Engineer: What is the target?

Analyst: Gar1 from Stygiolobus, a protein of the H/ACA RNA-protein complex, or possibly one domain of it. The site combines its N-terminal stretch, a strand running into a loop, and a nearby strand.

Engineer: Here is the target sequence: MTKIRLLETGNFYKISLGNKWLLEGKREIDYSKYNYIGKIIVTESGKRIAKVLDIIGNVNRPFILAEPLTNEKPTGKLFIEIVERKKGGRRK

And the starting nanobody: EVQLVESGGGLVQAGGSLRLSCAASGSIPRIKTMGWYRQAPGKQRVVVASIKSGGSTYYSNSVKGRFTISRDNAKNTVYLQMNSLKPEDTAVYYCWLLNSELIMYWGQGTQVTVSS

Predicted complex (target, then binder):
Amino acid sequence: MTKIRLLETGNFYKISLGNKWLLEGKREIDYSKYNYIGKIIVTESGKRIAKVLDIIGNVNRPFILAEPLTNEKPTGKLFIEIVERKKGGRRK
Amino acid sequence: EVQLVESGGGLVQAGGSLRLSCAASGSIPRIKTMGWYRQAPGKQRVVVASIKSGGSTYYSNSVKGRFTISRDNAKNTVYLQMNSLKPEDTAVYYCWLLNSELIMYWGQGTQVTVSS
Repeated sequence: MTKIRLLETGNFYKISLGNKWLLEGKREIDYSKYNYIGKIIVTESGKRIAKVLDIIGNVNRPFILAEPLTNEKPTGKLFIEIVERKKGGRRK
Repeated sequence: EVQLVESGGGLVQAGGSLRLSCAASGSIPRIKTMGWYRQAPGKQRVVVASIKSGGSTYYSNSVKGRFTISRDNAKNTVYLQMNSLKPEDTAVYYCWLLNSELIMYWGQGTQVTVSS
């Protein structure tokens, strides 16, 4: 039995150079406190749609740079999968 | 803590049907979404279908029109009716849920094998 927490992002913002995605971050979140690089972004339906490449911008207007895993632009709420390290996790 | 138990998998010929069931038990905060992933050997998990508590559904393009998801909120159970099965549907199917605290759980999985 495995569990994982989801952290909501802001809205899809635009496609950047190199066909990467920019998502708005949330200014309430201190993105320096966790390593988001490589984490998967999912929709409310559970679809894995992108992978975090970097967190950019400034503390008052953060952005999430992501590599798309699908050809479909996202709609609706998006979430980063946050790996928990305890029971049901993949690490000891 | 939440437990998910999948059932209904098996071996079936192409064109056939199976119905998967998944019951959630334990200490369950409000459930927002229930659904199914599948994973073929050596591949990553992909979403198959999901259903929100209000009845809204999502289907991946590869199963749309062939699979139907439903839920029984009183029993905290989700079902996947799989029709017109194809060999590419062969995978382990995992039940999952997302609760109101944004915690996602999934079970051990049930094997579905579709022979040509």

How do they meet?

Analyst: All structures and outcomes here are computed, not measured, so every statement about binding is a prediction. Numbering is sequential along each chain, with no antibody scheme. Binder L102, M104 and W106 form backbone hydrogen bonds with target L6, I4 and T2, like paired strands. Binder V47, S50, K52, Y58 and W96 meet the target's E44 to K47 loop.

Engineer: Take Y58L+I103L. In CDR2, Y58 touches target S45; in CDR3, I103 lies against target K3 and R5.

Analyst: That variant ranks far worse than the start and cannot be placed reliably. Leucine may suit a strand less well than beta-branched isoleucine, but either edit could be responsible.

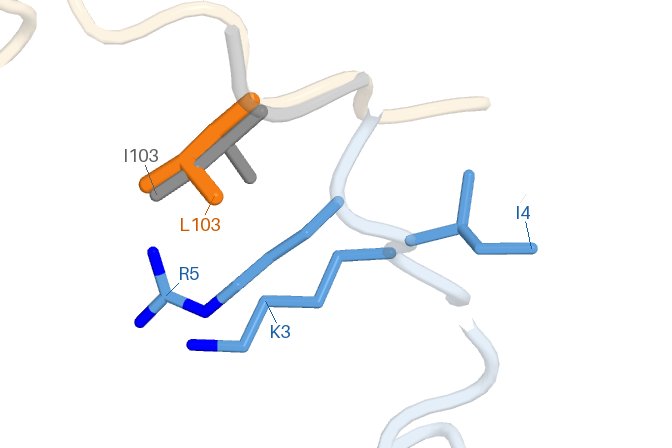
I103L laid onto the earlier design's pose near target K3, I4 and R5, with the old side chain gray, the new one orange and target residues blue. In every panel, a dashed line is a polar contact in that particular model; the text follows the consensus of the predictions, so the two can differ.

Engineer: T33Y+M104W? T33, in CDR1, grazes target E44, while M104 rests on target I4 and bonds to its backbone.

Analyst: It is predicted to be strongly deleterious, with no dependable pose. Two bulky rings may crowd the interface. The start remains the best design so far.

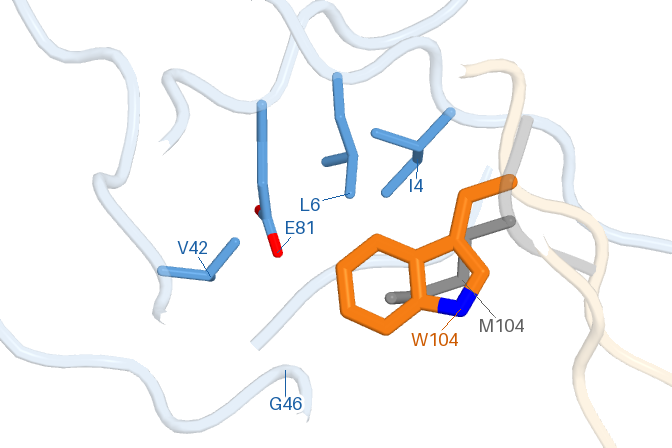
M104W with target I4, L6, V42, G46 and E81.

Engineer: What about Y58N+M104R, replacing the residues against target S45 and I4?

Analyst: It comes out ahead in the prediction and becomes the best design so far. R104 keeps the backbone bond to target I4 and adds a hydrogen bond to the target's E44 backbone, while N58 makes no steady contact. Binder V47 gains contact with target S45, and binder S50 loses its hydrogen bond there. Arginine's reach plausibly ties strand and loop together, though neither edit is isolated.

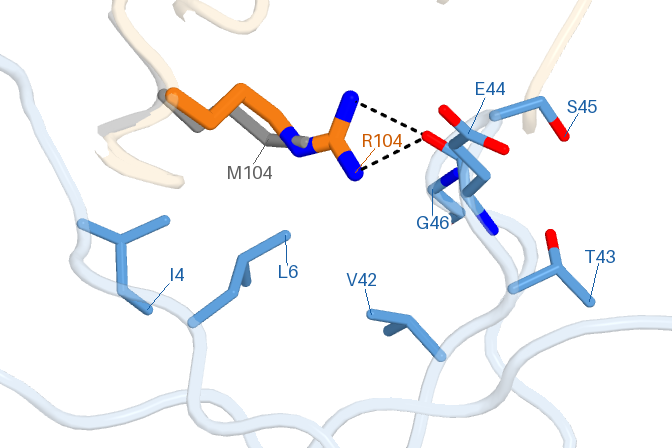
M104R with target I4, L6 and V42 through G46.

Engineer: Next is S50N. This CDR2 serine now only brushes target S45.

Analyst: The variant is far inferior by the score, and its placement is uncertain. There may be too little room beside the target loop for an amide.

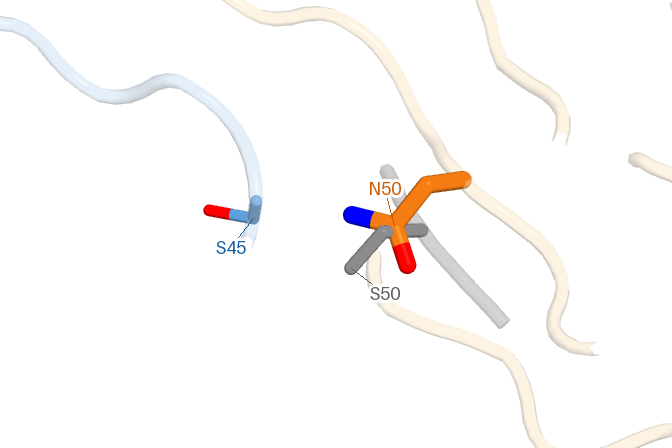
S50N with target S45.

Engineer: N99D+R104Q? In CDR3, N99 has no steady target contact, and R104 bonds to the backbone of target I4 and E44.

Analyst: This is expected to be a much weaker binder, with no trustworthy pose. Glutamine lacks arginine's reach and charge, but the added aspartate could also be the cause.

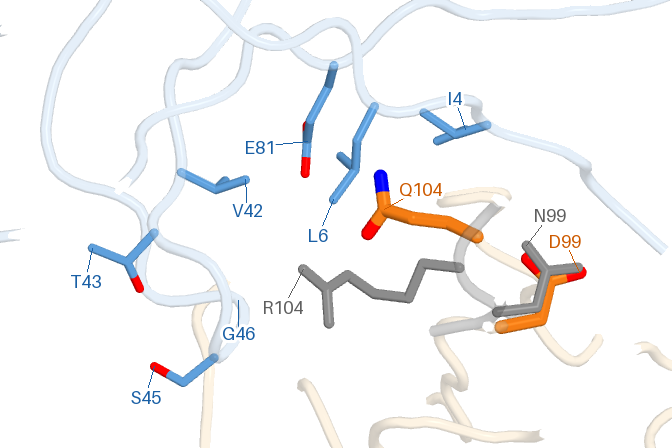
R104Q and N99D with target I4, L6, V42, T43, S45, G46 and E81.

Engineer: And N58D, where the asparagine has no lasting hold on the target?

Analyst: It ranks better and is carried forward. D58 makes no steady contact either, and target M1 trades binder Y105 for W106. The contacts do not explain the gain; a negative charge may suit this lysine- and arginine-rich target from a distance.

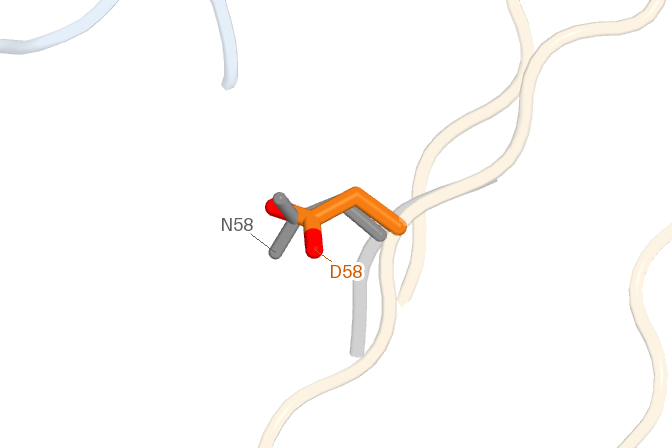
N58D, with no target residue close enough to be drawn.

Engineer: Consider L102I+R104E. In CDR3, L102 bonds to target L6's backbone and nestles against L6 and F79. R104 holds the target's I4 and E44 backbone.

Analyst: The pair falls far behind in the prediction, without a credible pose. Glutamate cannot donate arginine's side-chain hydrogen bond and may be repelled by target E44 or E81. Isoleucine's different shape could contribute.

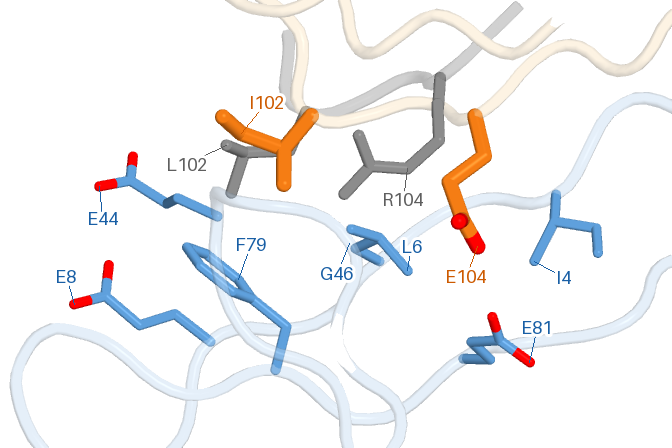
R104E and L102I with target I4, L6, E8, E44, G46, F79 and E81.

Engineer: L102Q+Y105K? The leucine covers target L6 and F79, and Y105, also in CDR3, leans on target K3.

Analyst: It ranks far worse, and no clear pose emerges. Probably a polar amide suits the hydrophobic patch poorly, or a lysine is unwelcome beside target K3, or both.

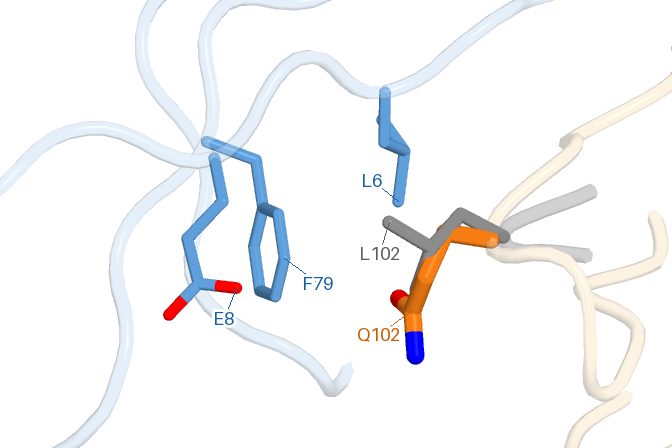
L102Q with target L6, E8 and F79.

Engineer: Then K52I+Y105I. K52, in CDR2, forms a salt bridge with target E44, and Y105 lies along target K3.

Analyst: A much weaker binder is expected, with the arrangement unresolved. The edits remove both a charge partner and an aromatic face, and either loss might be enough.

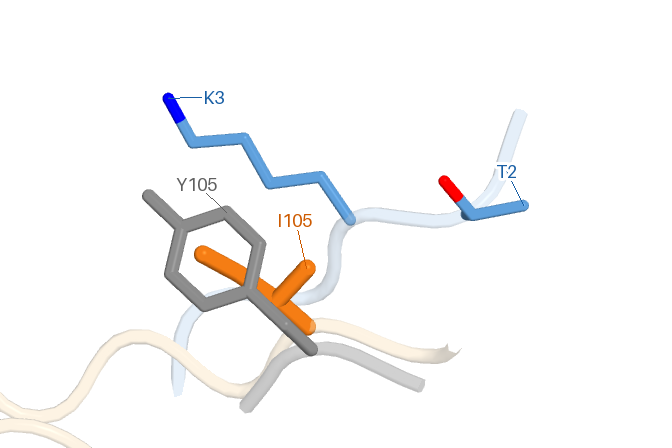
Y105I with target T2 and K3.

Engineer: What does T33V do? In the best design so far, T33 hydrogen-bonds to target E44.

Analyst: It is predicted to be neutral and is not kept. V33 rests against target E44, while a salt bridge from binder R45 to target E81 disappears, as does binder V47's contact with target S45. A similarly sized side chain seems to serve without the hydroxyl.

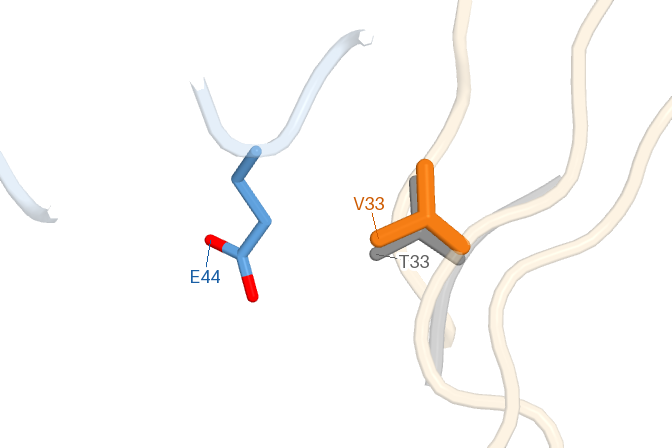
T33V with target E44.

Engineer: S50G+R104I? S50 skims target S45, and R104 links the target's I4 and E44 backbone.

Analyst: That comes out far behind in the prediction, with no settled pose. Isoleucine cannot make the side-chain hydrogen bond to the target loop, and glycine may loosen the binder's strand; their effects are inseparable here.

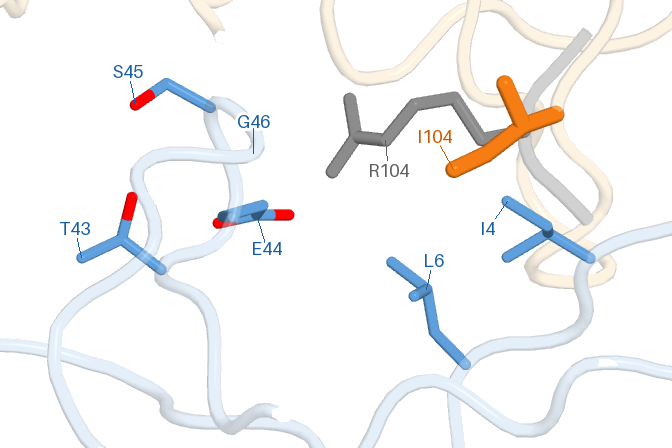
R104I with target I4, L6 and T43 through G46.

Engineer: How about L102K+R104Y, replacing the leucine on target L6 and F79 and the arginine that reaches target E44?

Analyst: The combination is predicted to be highly deleterious, and its position is unreliable. A charge on the hydrophobic patch, or a rigid ring replacing a flexible chain, could account for that.

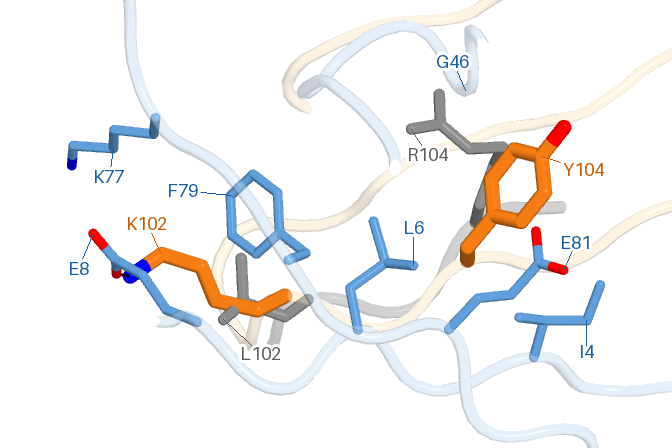
R104Y and L102K with target I4, L6, E8, G46, K77, F79 and E81.

Engineer: S50A+L102F? S50 is just within reach of target S45, and L102 sits on target L6 and F79.

Analyst: It is inferior by the score. A50 settles against target S45, and F102 retains the backbone bond and both of leucine's partners. The contacts offer no clear explanation, so hydrophobicity alone may not guarantee a good fit.

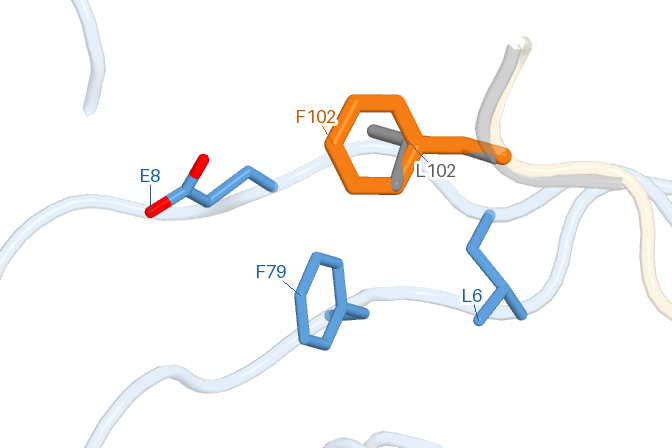
L102F with target L6, E8 and F79.

Engineer: Now W96I. This CDR3 tryptophan presses against target S45.

Analyst: It ranks worse. I96 hardly reaches target S45, and binder R104 gives up its bond to the target's E44 backbone for a salt bridge with target E81. Binder Q44 gains a hydrogen bond to target R48. The shift in R104's hold may be what costs it.

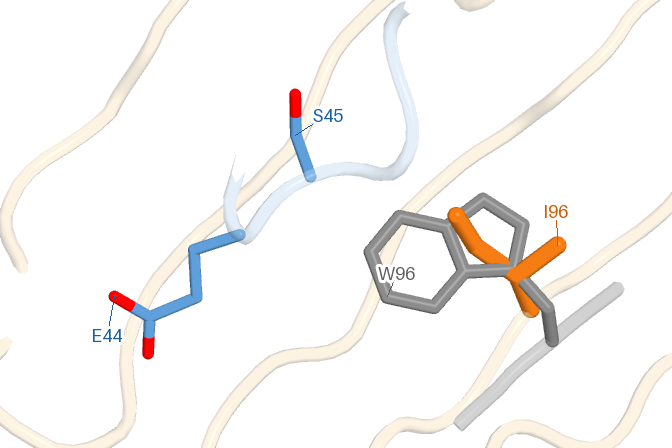
W96I with target E44 and S45.

Engineer: L102H+R104N? The old residues bond to the backbone of target L6, I4 and E44, with the leucine also touching target F79.

Analyst: This variant is expected to bind far more weakly, and no convincing pose is found. Histidine is more polar than leucine and asparagine much shorter than arginine, so both may weaken the grip.

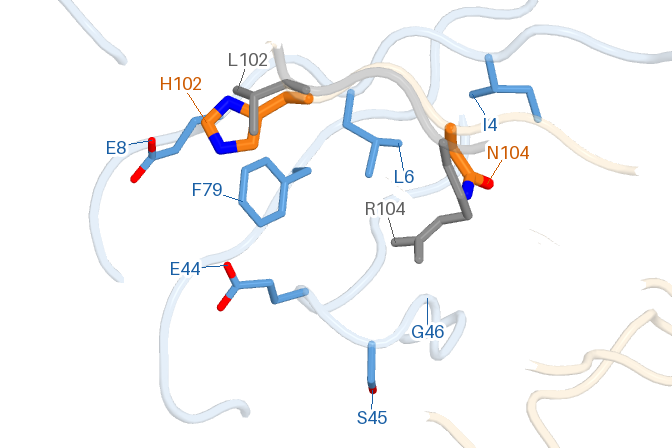
R104N and L102H with target I4, L6, E8, E44, S45, G46 and F79.

Engineer: What about L102S alone, at that contact with target L6 and F79?

Analyst: It comes out behind in the prediction. S102 keeps the backbone bond to target L6 but loses the side-chain contacts with both residues. That suggests leucine's covering of the patch adds something beyond strand pairing.

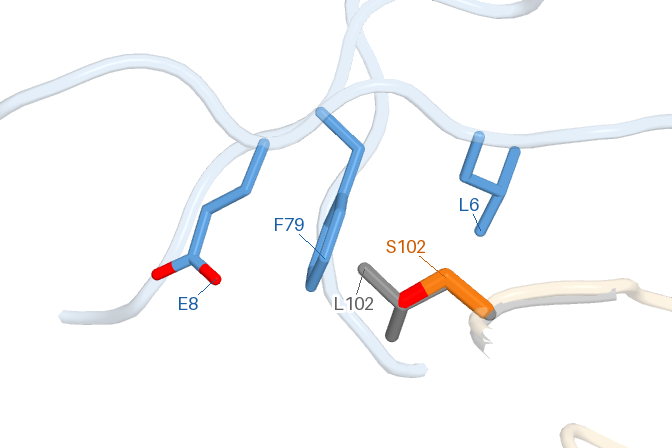
L102S with target L6, E8 and F79.

Engineer: S56T? This CDR2 serine has no steady contact with the target.

Analyst: It ranks about the same and is not adopted. T56 also stays clear, so the extra methyl probably matters little. Binder W106 loses its contact with target M1 at no apparent cost.

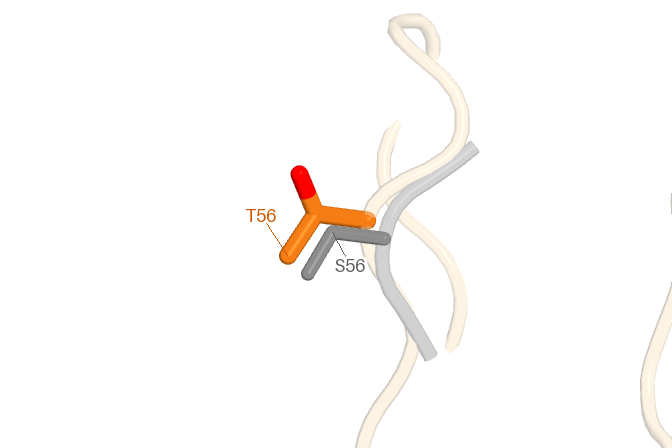
S56T, with no target residue near enough to be drawn.

Engineer: And T33V+W96S? T33 hydrogen-bonds to target E44, and W96 lies against target S45.

Analyst: The pair is predicted to be strongly beneficial and becomes the best design so far. V33 rests on target E44, S96 has no steady contact, and binder S50 now sits against target S45. Binder R45's salt bridge to target E81 is lost. Since T33V alone is neutral, W96S or its combination with valine likely drives the gain. A small polar residue may let the target loop settle in a way that tryptophan and isoleucine do not.

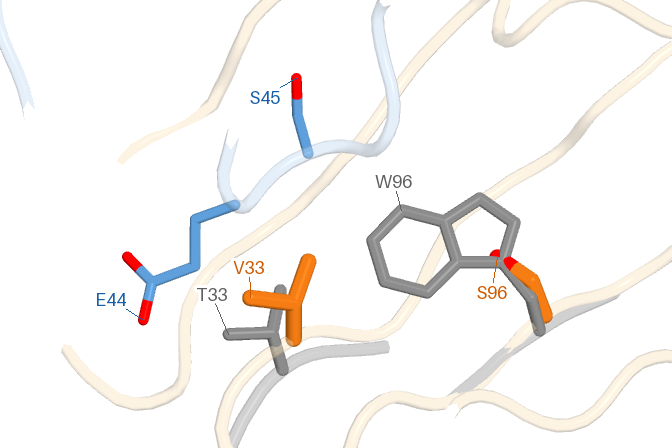
T33V and W96S with target E44 and S45.

Engineer: What of Y105A, where the tyrosine lies along target K3?

Analyst: It ranks far worse and is dropped. A105 only grazes target M1, T2 and K3. The ring probably supplies a broad surface for the lysine's long side chain, which a methyl cannot.

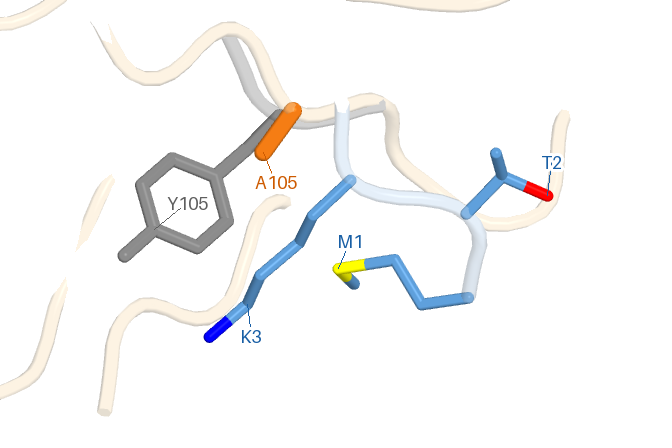
Y105A with target M1, T2 and K3.

Engineer: Which design is best overall?

Analyst: The one carrying T33V+Y58D+W96S+M104R. It ranks far better than the start, with a confidently predicted interface.

Its sequence is: EVQLVESGGGLVQAGGSLRLSCAASGSIPRIKVMGWYRQAPGKQRVVVASIKSGGSTDYSNSVKGRFTISRDNAKNTVYLQMNSLKPEDTAVYYCSLLNSELIRYWGQGTQVTVSS

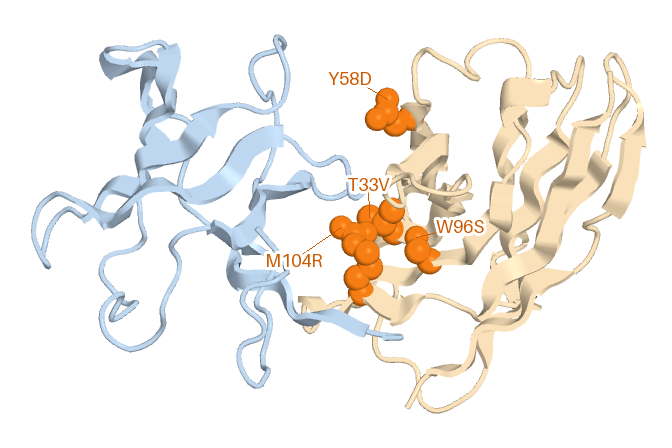
The whole final complex, with the target pale blue, the binder pale orange and side chains that differ from the start as orange spheres.

Engineer: So what does this target want from a binder?

Analyst: The predictions favor strand pairing from binder positions 102, 104 and 106 to target L6, I4 and T2. Along that strand, they favor leucine at 102 over target L6 and F79, and tyrosine at 105 against target K3, with isoleucine retained at 103. Arginine at 104 reaches the backbone of target T43 and E44. Every variant replacing it ranks far worse, though each carries a second edit.

Around the target loop, they favor serine at binder 50, serine at 96 together with valine at 33, and aspartate at 58, just outside the interface. Binder K32 and K52 form salt bridges with target E44, although K32 also lies near the like-charged target K77.

The clearest things to avoid, by these predictions, are asparagine at binder 50, isoleucine at 96, and cutting back the side chains at 102 or 105.